Recognition of a lysozyme inhibitor by a helical minibinder

The target is a lysozyme inhibitor from Bergeyella porcorum, possibly a single domain of the full protein. Its site consists of strands rich in isoleucine, bordered by loops bearing acidic residues and asparagines.

Target sequence: MIMKKIIFALSIGILMLNCKDGGNKGVVAQENTITEEKFRYVAEDGSNTHITFINDNGNEKIKIFSNNKTITLPKTNTTPEGNLYAEHDIEVKTWGDSLSITQGNAIILLKKARGQ

Starting binder, 63 residues: SEEEVKALTRIKNALEDILNALQKKVKAMEAAGDDSEELKSLKRMIKITEKAVIETAMAIPAN

This is the structural model for those sequences.
């Protein structure tokens, strides 16, 4: 998308271009790009977990909604198989349609629900 | 609140201890060639306990 390339290129020189124009009241607003993709995942016990993959201006995060609680974990690594998200002692791995949540010796395996 | 965090942490630690004991027992039973309904029941308890650990951990504030 042309707008994304313009934002990237302007991050370095935006102020210089505005100064050259002199009296230009329209500052080139840097677009904030936040994308969210929501999916329903199903645990082995049949329970639903709502997962949101967030890209906040390049800062990738996973949001997990369960039991009226939301936890958000930053992406910490990309592997050949998928992505890693972690904060403190909670770790989430994603690969294909699979997702696991790990806390110490505890692990929950989830699968993306059909039709998503 | 600080008291709520302390209580949740104690619950999480207790659940982790139970999980560790269950995992050790199942591992020993599998090594002995056990294929009983008791083994299957313990594996189901492990899954329930794992979920409880993770849900409790998610309920503790990140600060």
């Amino acid at each position: 998308m042309i707008m994304k390339k313009i934002i990237f290129a302007l991050s370095i020189g935006i102020l210089m271009l505005n100064c050259k124009d002199g009296g230009n009241k329209g500052v080139v607003a840097q677009e904030n790009t936040i994308t969210e993709e929501k999916f329903r995942y199903v645990a082995e016990d049949g329970s639903n977990t709502h997962i949101t993959f967030i890209n906040d201006n390049g800062n990738e995060k996973i949001k997990i909604f369960s039991n009226n609680k939301t936890i958000t974990l930053p992406k910490t690594n990309t592997t050949p198989e998928g992505n890693l998200y972690a904060e403190h002692d909670i770790e989430v791995k994603t690969w294909g349609d699979s997702l696991s949540i790990t806390q110490g010796n505890a692990i929950i395996l989830l699968k993306k629900a059909r039709g998503q | 609140s600080e008291e709520e965090v302390k209580a949740l942490t104690r619950i999480k630690n207790a659940l982790e201890d139970i999980l560790n004991a269950l995992q050790k027992k199942v591992k020993a039973m599998e090594a002995a060639g056990d294929d009983s309904e008791e083994l299957k029941s313990l594996k189901r308890m492990i899954k329930i306990t794992e979920k409880a650990v993770i849900e409790t951990a998610m309920a503790i504030p990140a600060n």

Every statement about binding here rests on a prediction, and the structures, like the outcomes, are computed rather than measured. At the start, the binder's second helix lies across the target's strands, while its first helix reaches target D89, N105 and A106.

Round 1 makes K47H+K51V+I54Q in the second helix. The two lysines form salt bridges with target E44 and D45, and I54 rests against target I101, A106, I107 and I108. Predicted affinity decreases sharply, and no reliable bound structure emerges. Removing two charge pairs while putting an amide on a nonpolar patch could explain this, though the effects cannot be separated.

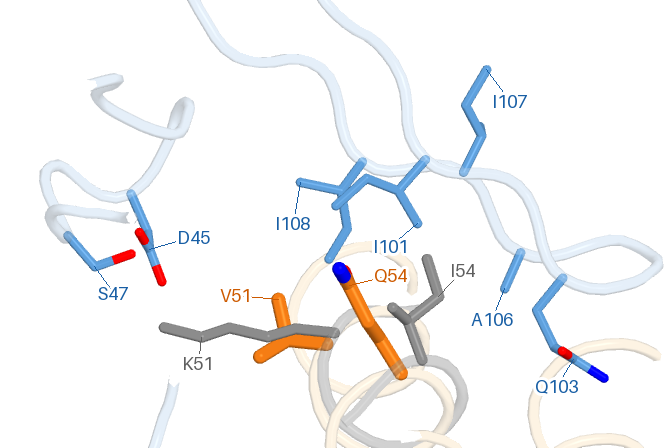
I54Q and K51V are overlaid on the earlier pose near target D45, I101 and I108, with old side chains gray, new ones orange and target residues blue. The close-ups each come from a single predicted structure, whose polar contacts are dashed; only those that persist from model to model count as bonds in the text.

Round 2 tries A21S+M58I. Binder A21, in the first helix, has no lasting target contact, while M58, in the second, touches target I64 and I71. Computed binding goes up, and this becomes the running best. I58 lies against target K69 and I71, and binder E55 gains a hydrogen bond to target S66. The compact, branched isoleucine may suit the strands better than flexible methionine, although the serine could also contribute.

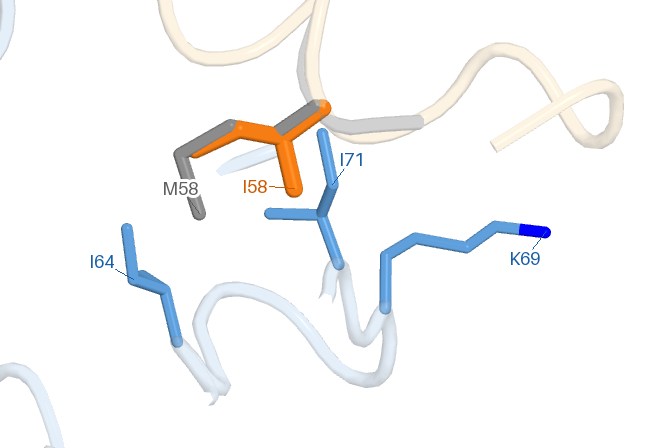
M58I is shown near target I64, K69 and I71, with the old binder overlaid on the new pose.

Round 3 puts K6R+K12R+E16R into the first helix. K6 has no steady partner, K12 pairs with target D89, and E16 sits near that same acid while hydrogen bonding to target Q103. Predicted affinity increases greatly, and all three edits are kept. R6 remains free, R12 leans on target Q103, and R16 makes a backbone hydrogen bond with target N105. Binder Q23 and E50 gain hydrogen bonds to target N105 and I107, respectively. Relief of the repulsion between the two acids is a plausible part of the gain.

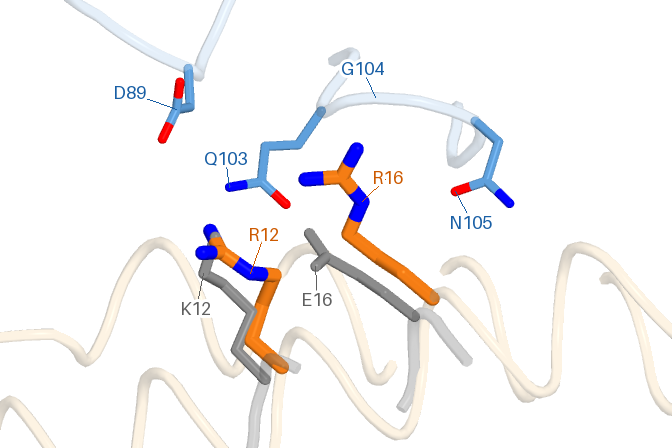
E16R and K12R appear beside target D89, Q103 and N105.

Round 4 makes the single edit V53H, where a second-helix valine meets target A106. It is expected to hurt badly, and the binder has no dependable placement. The space against this alanine probably cannot take a larger, polar ring.

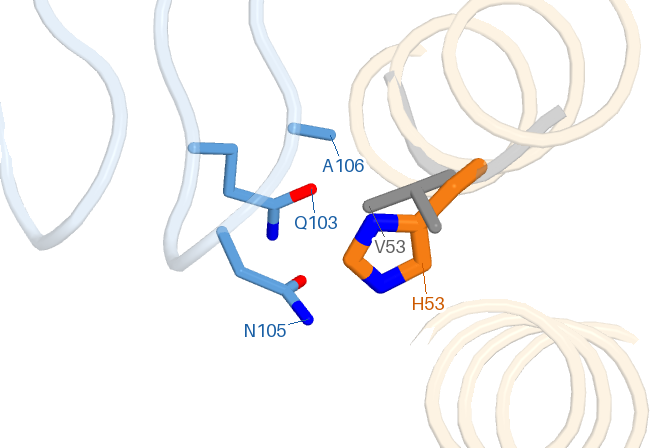
V53H is shown with target Q103, N105 and A106.

In round 5 the edits are R12K+K47E+E50Q. R12 touches target Q103, K47 pairs with target E44, and E50 lies along target A106 and I107, hydrogen bonding to the latter's backbone. Computed binding goes far down, leaving the complex ill defined. An acid facing target E44 would be repelled, and a neutral amide may hold the backbone less well, but neither effect is isolated.

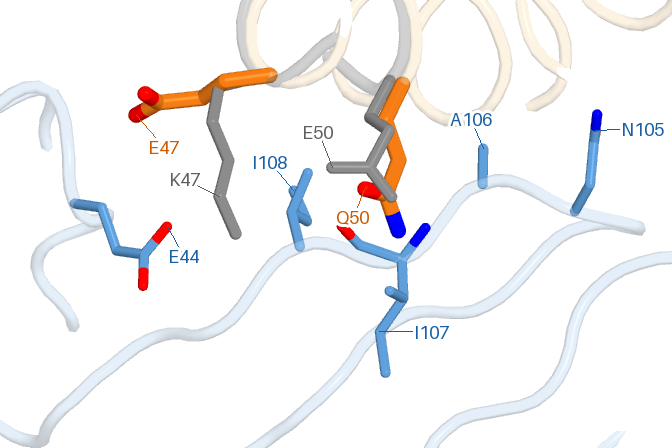
E50Q and K47E are overlaid on the earlier pose near target E44, A106 and I107.

Round 6 applies R12N+V53L to the residues touching target Q103 and A106. The pair is expected to hurt greatly, and no clear binding mode remains. Leucine is still nonpolar, so this result and the histidine one suggest a size limit at binder position 53, though losing the arginine may also matter.

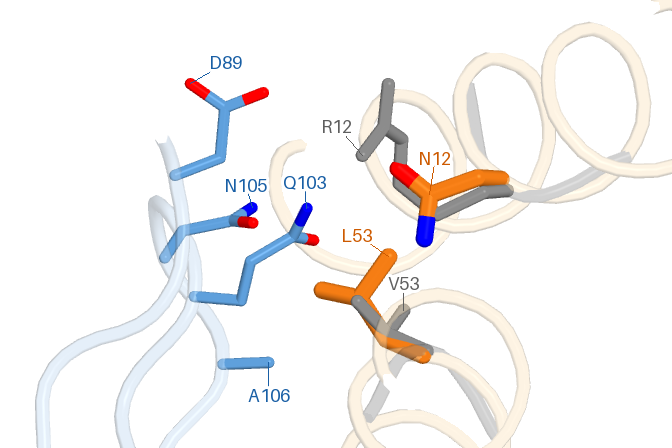
V53L and R12N are overlaid on the earlier pose near target D89, Q103 and A106.

Round 7 combines R12T+L19V+N63K. R12 contacts target Q103, L19 in the first helix covers target N105 and A106, and the terminal N63 grazes target I71. Predicted affinity decreases steeply, with no trustworthy arrangement of the chains. Valine may fall short of the surface leucine covers, one of several possible causes.

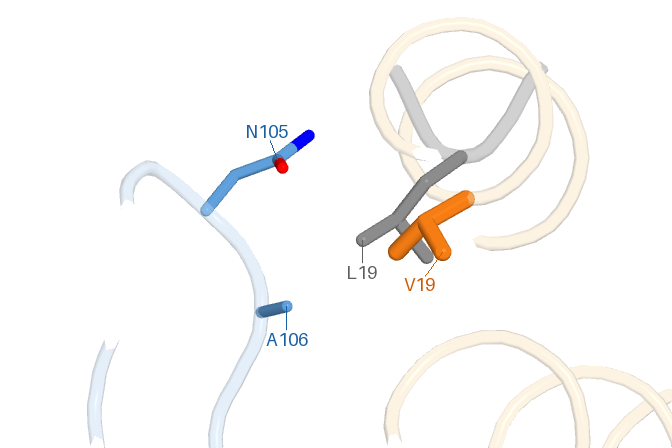
L19V is shown beside target N105 and A106.

Round 8 makes P61A near the end of the second helix, where the proline has no steady partner. Computed binding goes up, and the edit joins the running best. A61 only brushes target I71 and I90, but packing shifts elsewhere. Binder K51 gains target I108, I54 trades target I107 for T102 and Q103, and R12 leaves target Q103. Alanine restores a backbone NH, so a more regular helix may seat itself better.

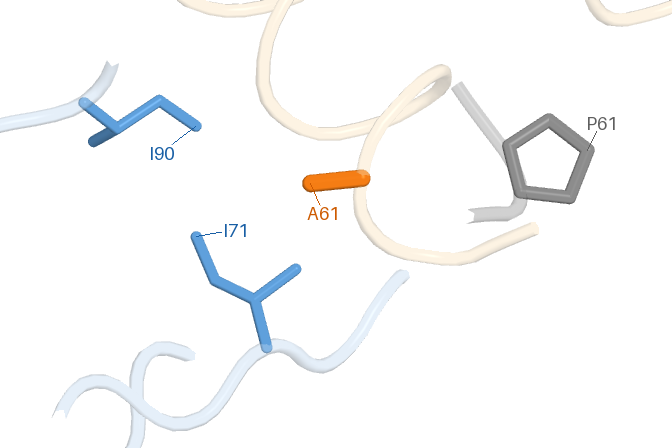
P61A is shown near target I71 and I90, with the old binder overlaid on the new pose.

Round 9 tests I54L, at a residue now surrounded by target I101, T102, Q103, A106 and I108. Predicted affinity decreases. Leucine keeps only target I101 and I108, and binder K51 and E55 lose their hydrogen bonds to target S47 and N67. Since the two side chains are isomers, the position of the branch seems to matter.

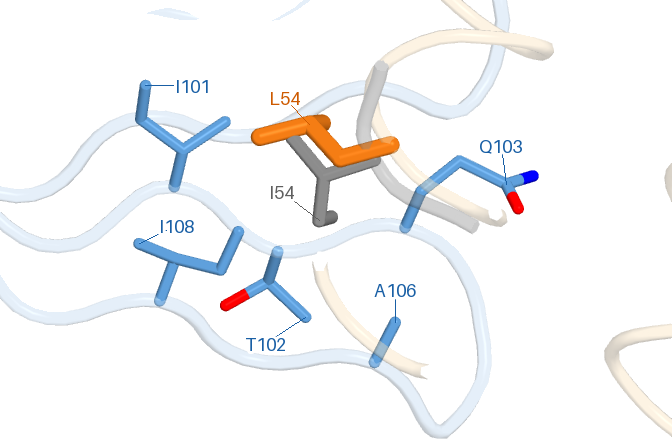
I54L appears among target I101, T102, Q103, A106 and I108.

Round 10 tries A61L, enlarging the alanine that skims target I71 and I90. Computed binding is essentially unchanged, so the running best keeps alanine. Leucine contacts target I71, E87, H88 and I90, and binder R12 pairs with target D89. The contacts do not explain why this larger footprint brings no gain.

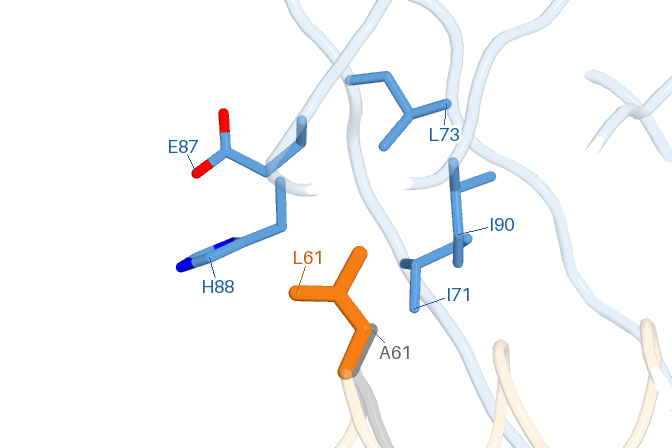
A61L is shown with target I71, E87, H88 and I90.

Round 11 makes L19F+I54T, changing the leucine over target N105 and A106 and the isoleucine against target I101, I108 and their neighbours. A large decrease in predicted affinity follows, without a reliable complex. Threonine keeps the branching of isoleucine but is smaller and polar, and phenylalanine may be too bulky; either could be responsible.

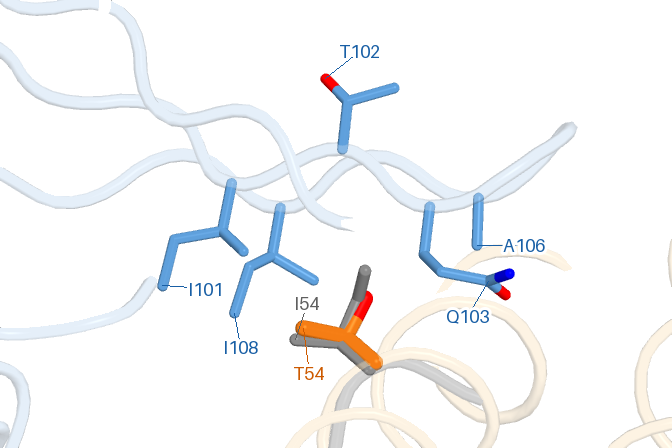
I54T is overlaid on the earlier pose near target I101, Q103, A106 and I108.

In round 12, E50L+E55L replaces the glutamates that hydrogen bond to the backbone of target I107 and to target N67. Computed binding goes down markedly. L50 retains only target A106, L55 hardly reaches target S66 and N67, and binder R16 and Q23 lose their bonds to target N105. These spots apparently call for polar groups that leucine cannot supply.

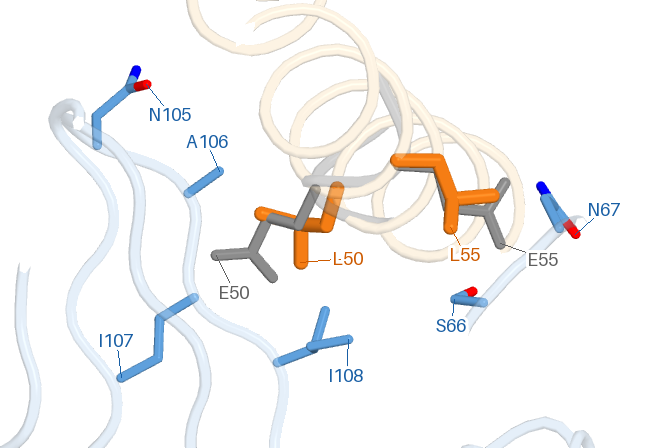
E50L and E55L appear with target S66, N67, A106 and I107.

Round 13 introduces L19D+K51R. L19 covers target N105 and A106, while K51 pairs with target D45, hydrogen bonds to target S47 and touches target I108. The combination is expected to hurt. Arginine preserves the lysine's contacts, whereas D19 makes only glancing contact and binder R16 and Q23 lose their bonds to target N105. This points to the short, charged aspartate as the likelier cause, without proving it.

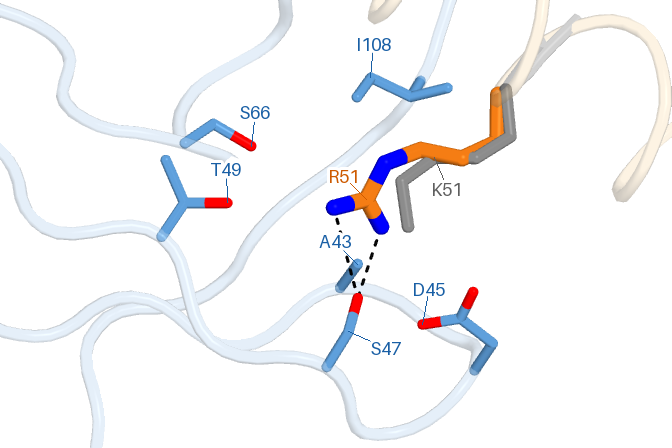
K51R is shown with target D45, S47 and I108.

Round 14 makes R16M+L19F+K51E, altering two residues that meet target N105 and the lysine paired with target D45. Predicted affinity decreases greatly, and the binder's position becomes uncertain. Charge reversal beside the target's acidic loop is a reasonable suspect, as is the phenylalanine shared with round 11.

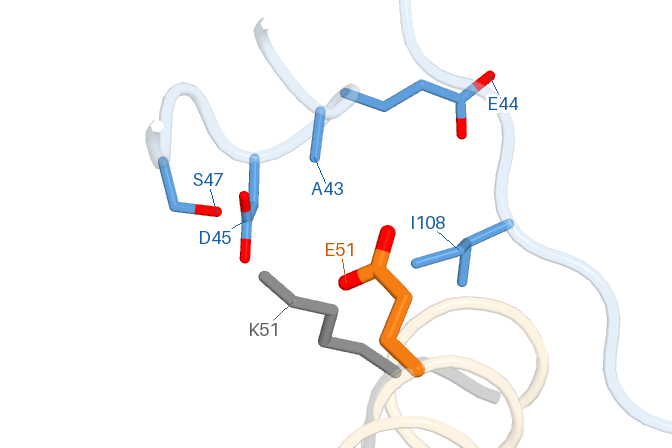
K51E is overlaid on the earlier pose near target E44, D45 and S47.

Round 15 tries Q23E+I54L. Q23, in the first helix, hydrogen bonds to both the backbone and side chain of target N105, and I54 fills the patch around target I101. Computed binding goes far down. E23 scarcely meets target N105, and L54 again keeps only target I101 and I108. The loss exceeds that of I54L alone, suggesting an added cost from glutamate, which lacks glutamine's hydrogen bond donor.

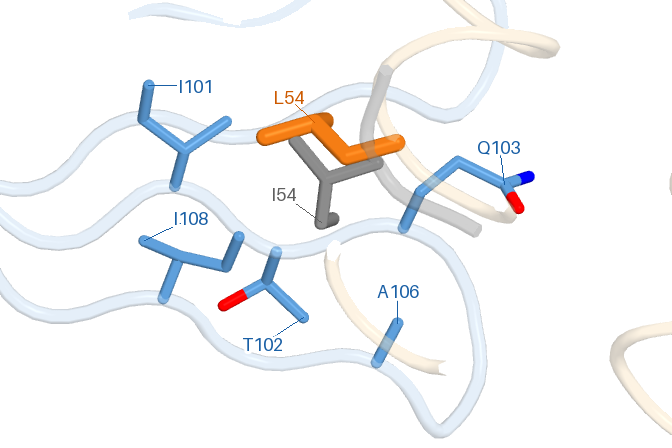
I54L is drawn against target I101, Q103, A106 and I108.

Round 16 makes E50F, at the glutamate that lies on target A106 and bonds to the backbone of target I107. This edit alone is expected to hurt severely, and it yields no credible bound structure. A phenyl ring cannot replace that hydrogen bond and may crowd the strand. The glutamine and leucine variants, though accompanied by other edits, also fit a preference for carboxylate.

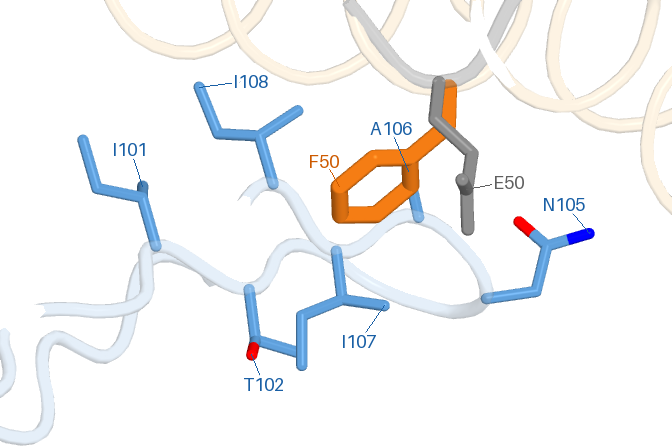
E50F is overlaid on the earlier pose near target A106, I107 and I108.

Round 17 tests Q23R, at the glutamine bonded to target N105. Predicted affinity stays about level, and glutamine is retained. Arginine keeps the bond to the target backbone but loses the one to the side chain, while binder R16 gains packing against target N105. Unlike glutamate, arginine can donate hydrogen bonds, which may be what this position needs.

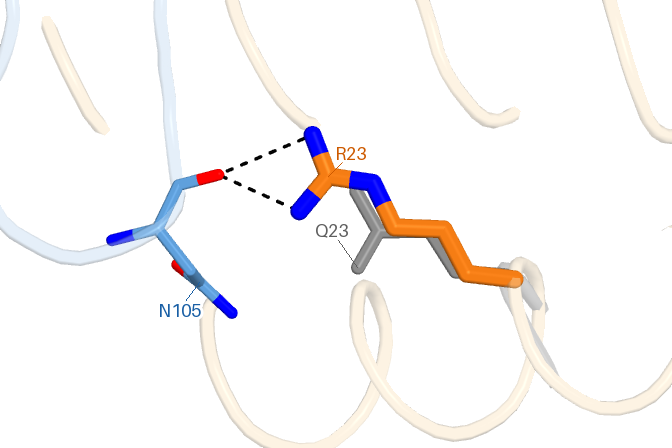
Q23R is shown beside target N105, with the old binder overlaid on the new pose.

Round 18 applies L19Q+E55P to the leucine over target N105 and A106 and the glutamate bonded to target N67. Computed binding goes down steeply, with no well-defined complex. Proline removes the hydrogen bonding group and probably distorts the second helix, while glutamine may pack less well than leucine.

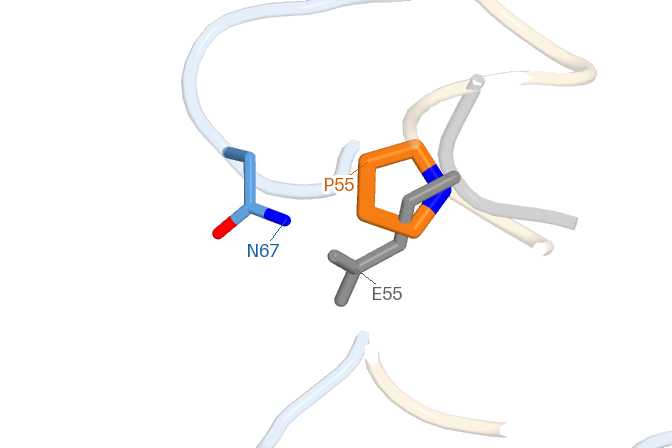
E55P is shown near target N67.

The best design overall comes from round 8 and carries K6R+K12R+E16R+A21S+M58I+P61A. Its modelled interface is confident, and its predicted affinity is far above that of the start.

Final sequence: SEEEVRALTRIRNALRDILNSLQKKVKAMEAAGDDSEELKSLKRMIKITEKAVIETAIAIAAN

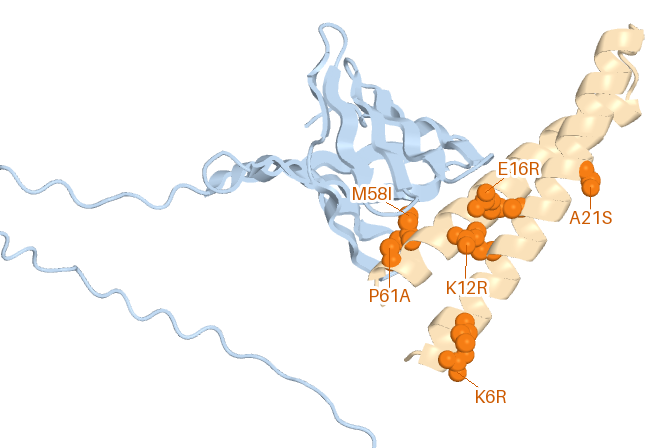
The final complex has the target in pale blue and the binder in pale orange, with side chains that differ from the start as orange spheres.

The predictions favor a binder whose second helix presents compact nonpolar side chains to the strands: V53 on target A106, I54 against target I101 and I108, and I58 on target I71. Shape appears to count, since even leucine at position 54 lowers predicted affinity. Around this core they favor positive charges at binder positions 47 and 51, facing target E44 and D45, and glutamates at 50 and 55 for the backbone of target I107 and for target N67. Position 61 does better with alanine than proline, and leucine adds nothing clear.

On the first helix, the favored pattern is R16, L19 and a hydrogen bond donor at 23, all gathered around target N105, although much of this evidence comes from combined edits. The predictions argue against acids at binder positions 16, 19, 23, 47 and 51, extra bulk at 53, polar residues at 54, nonpolar replacements at 50 and 55, and proline within the second helix.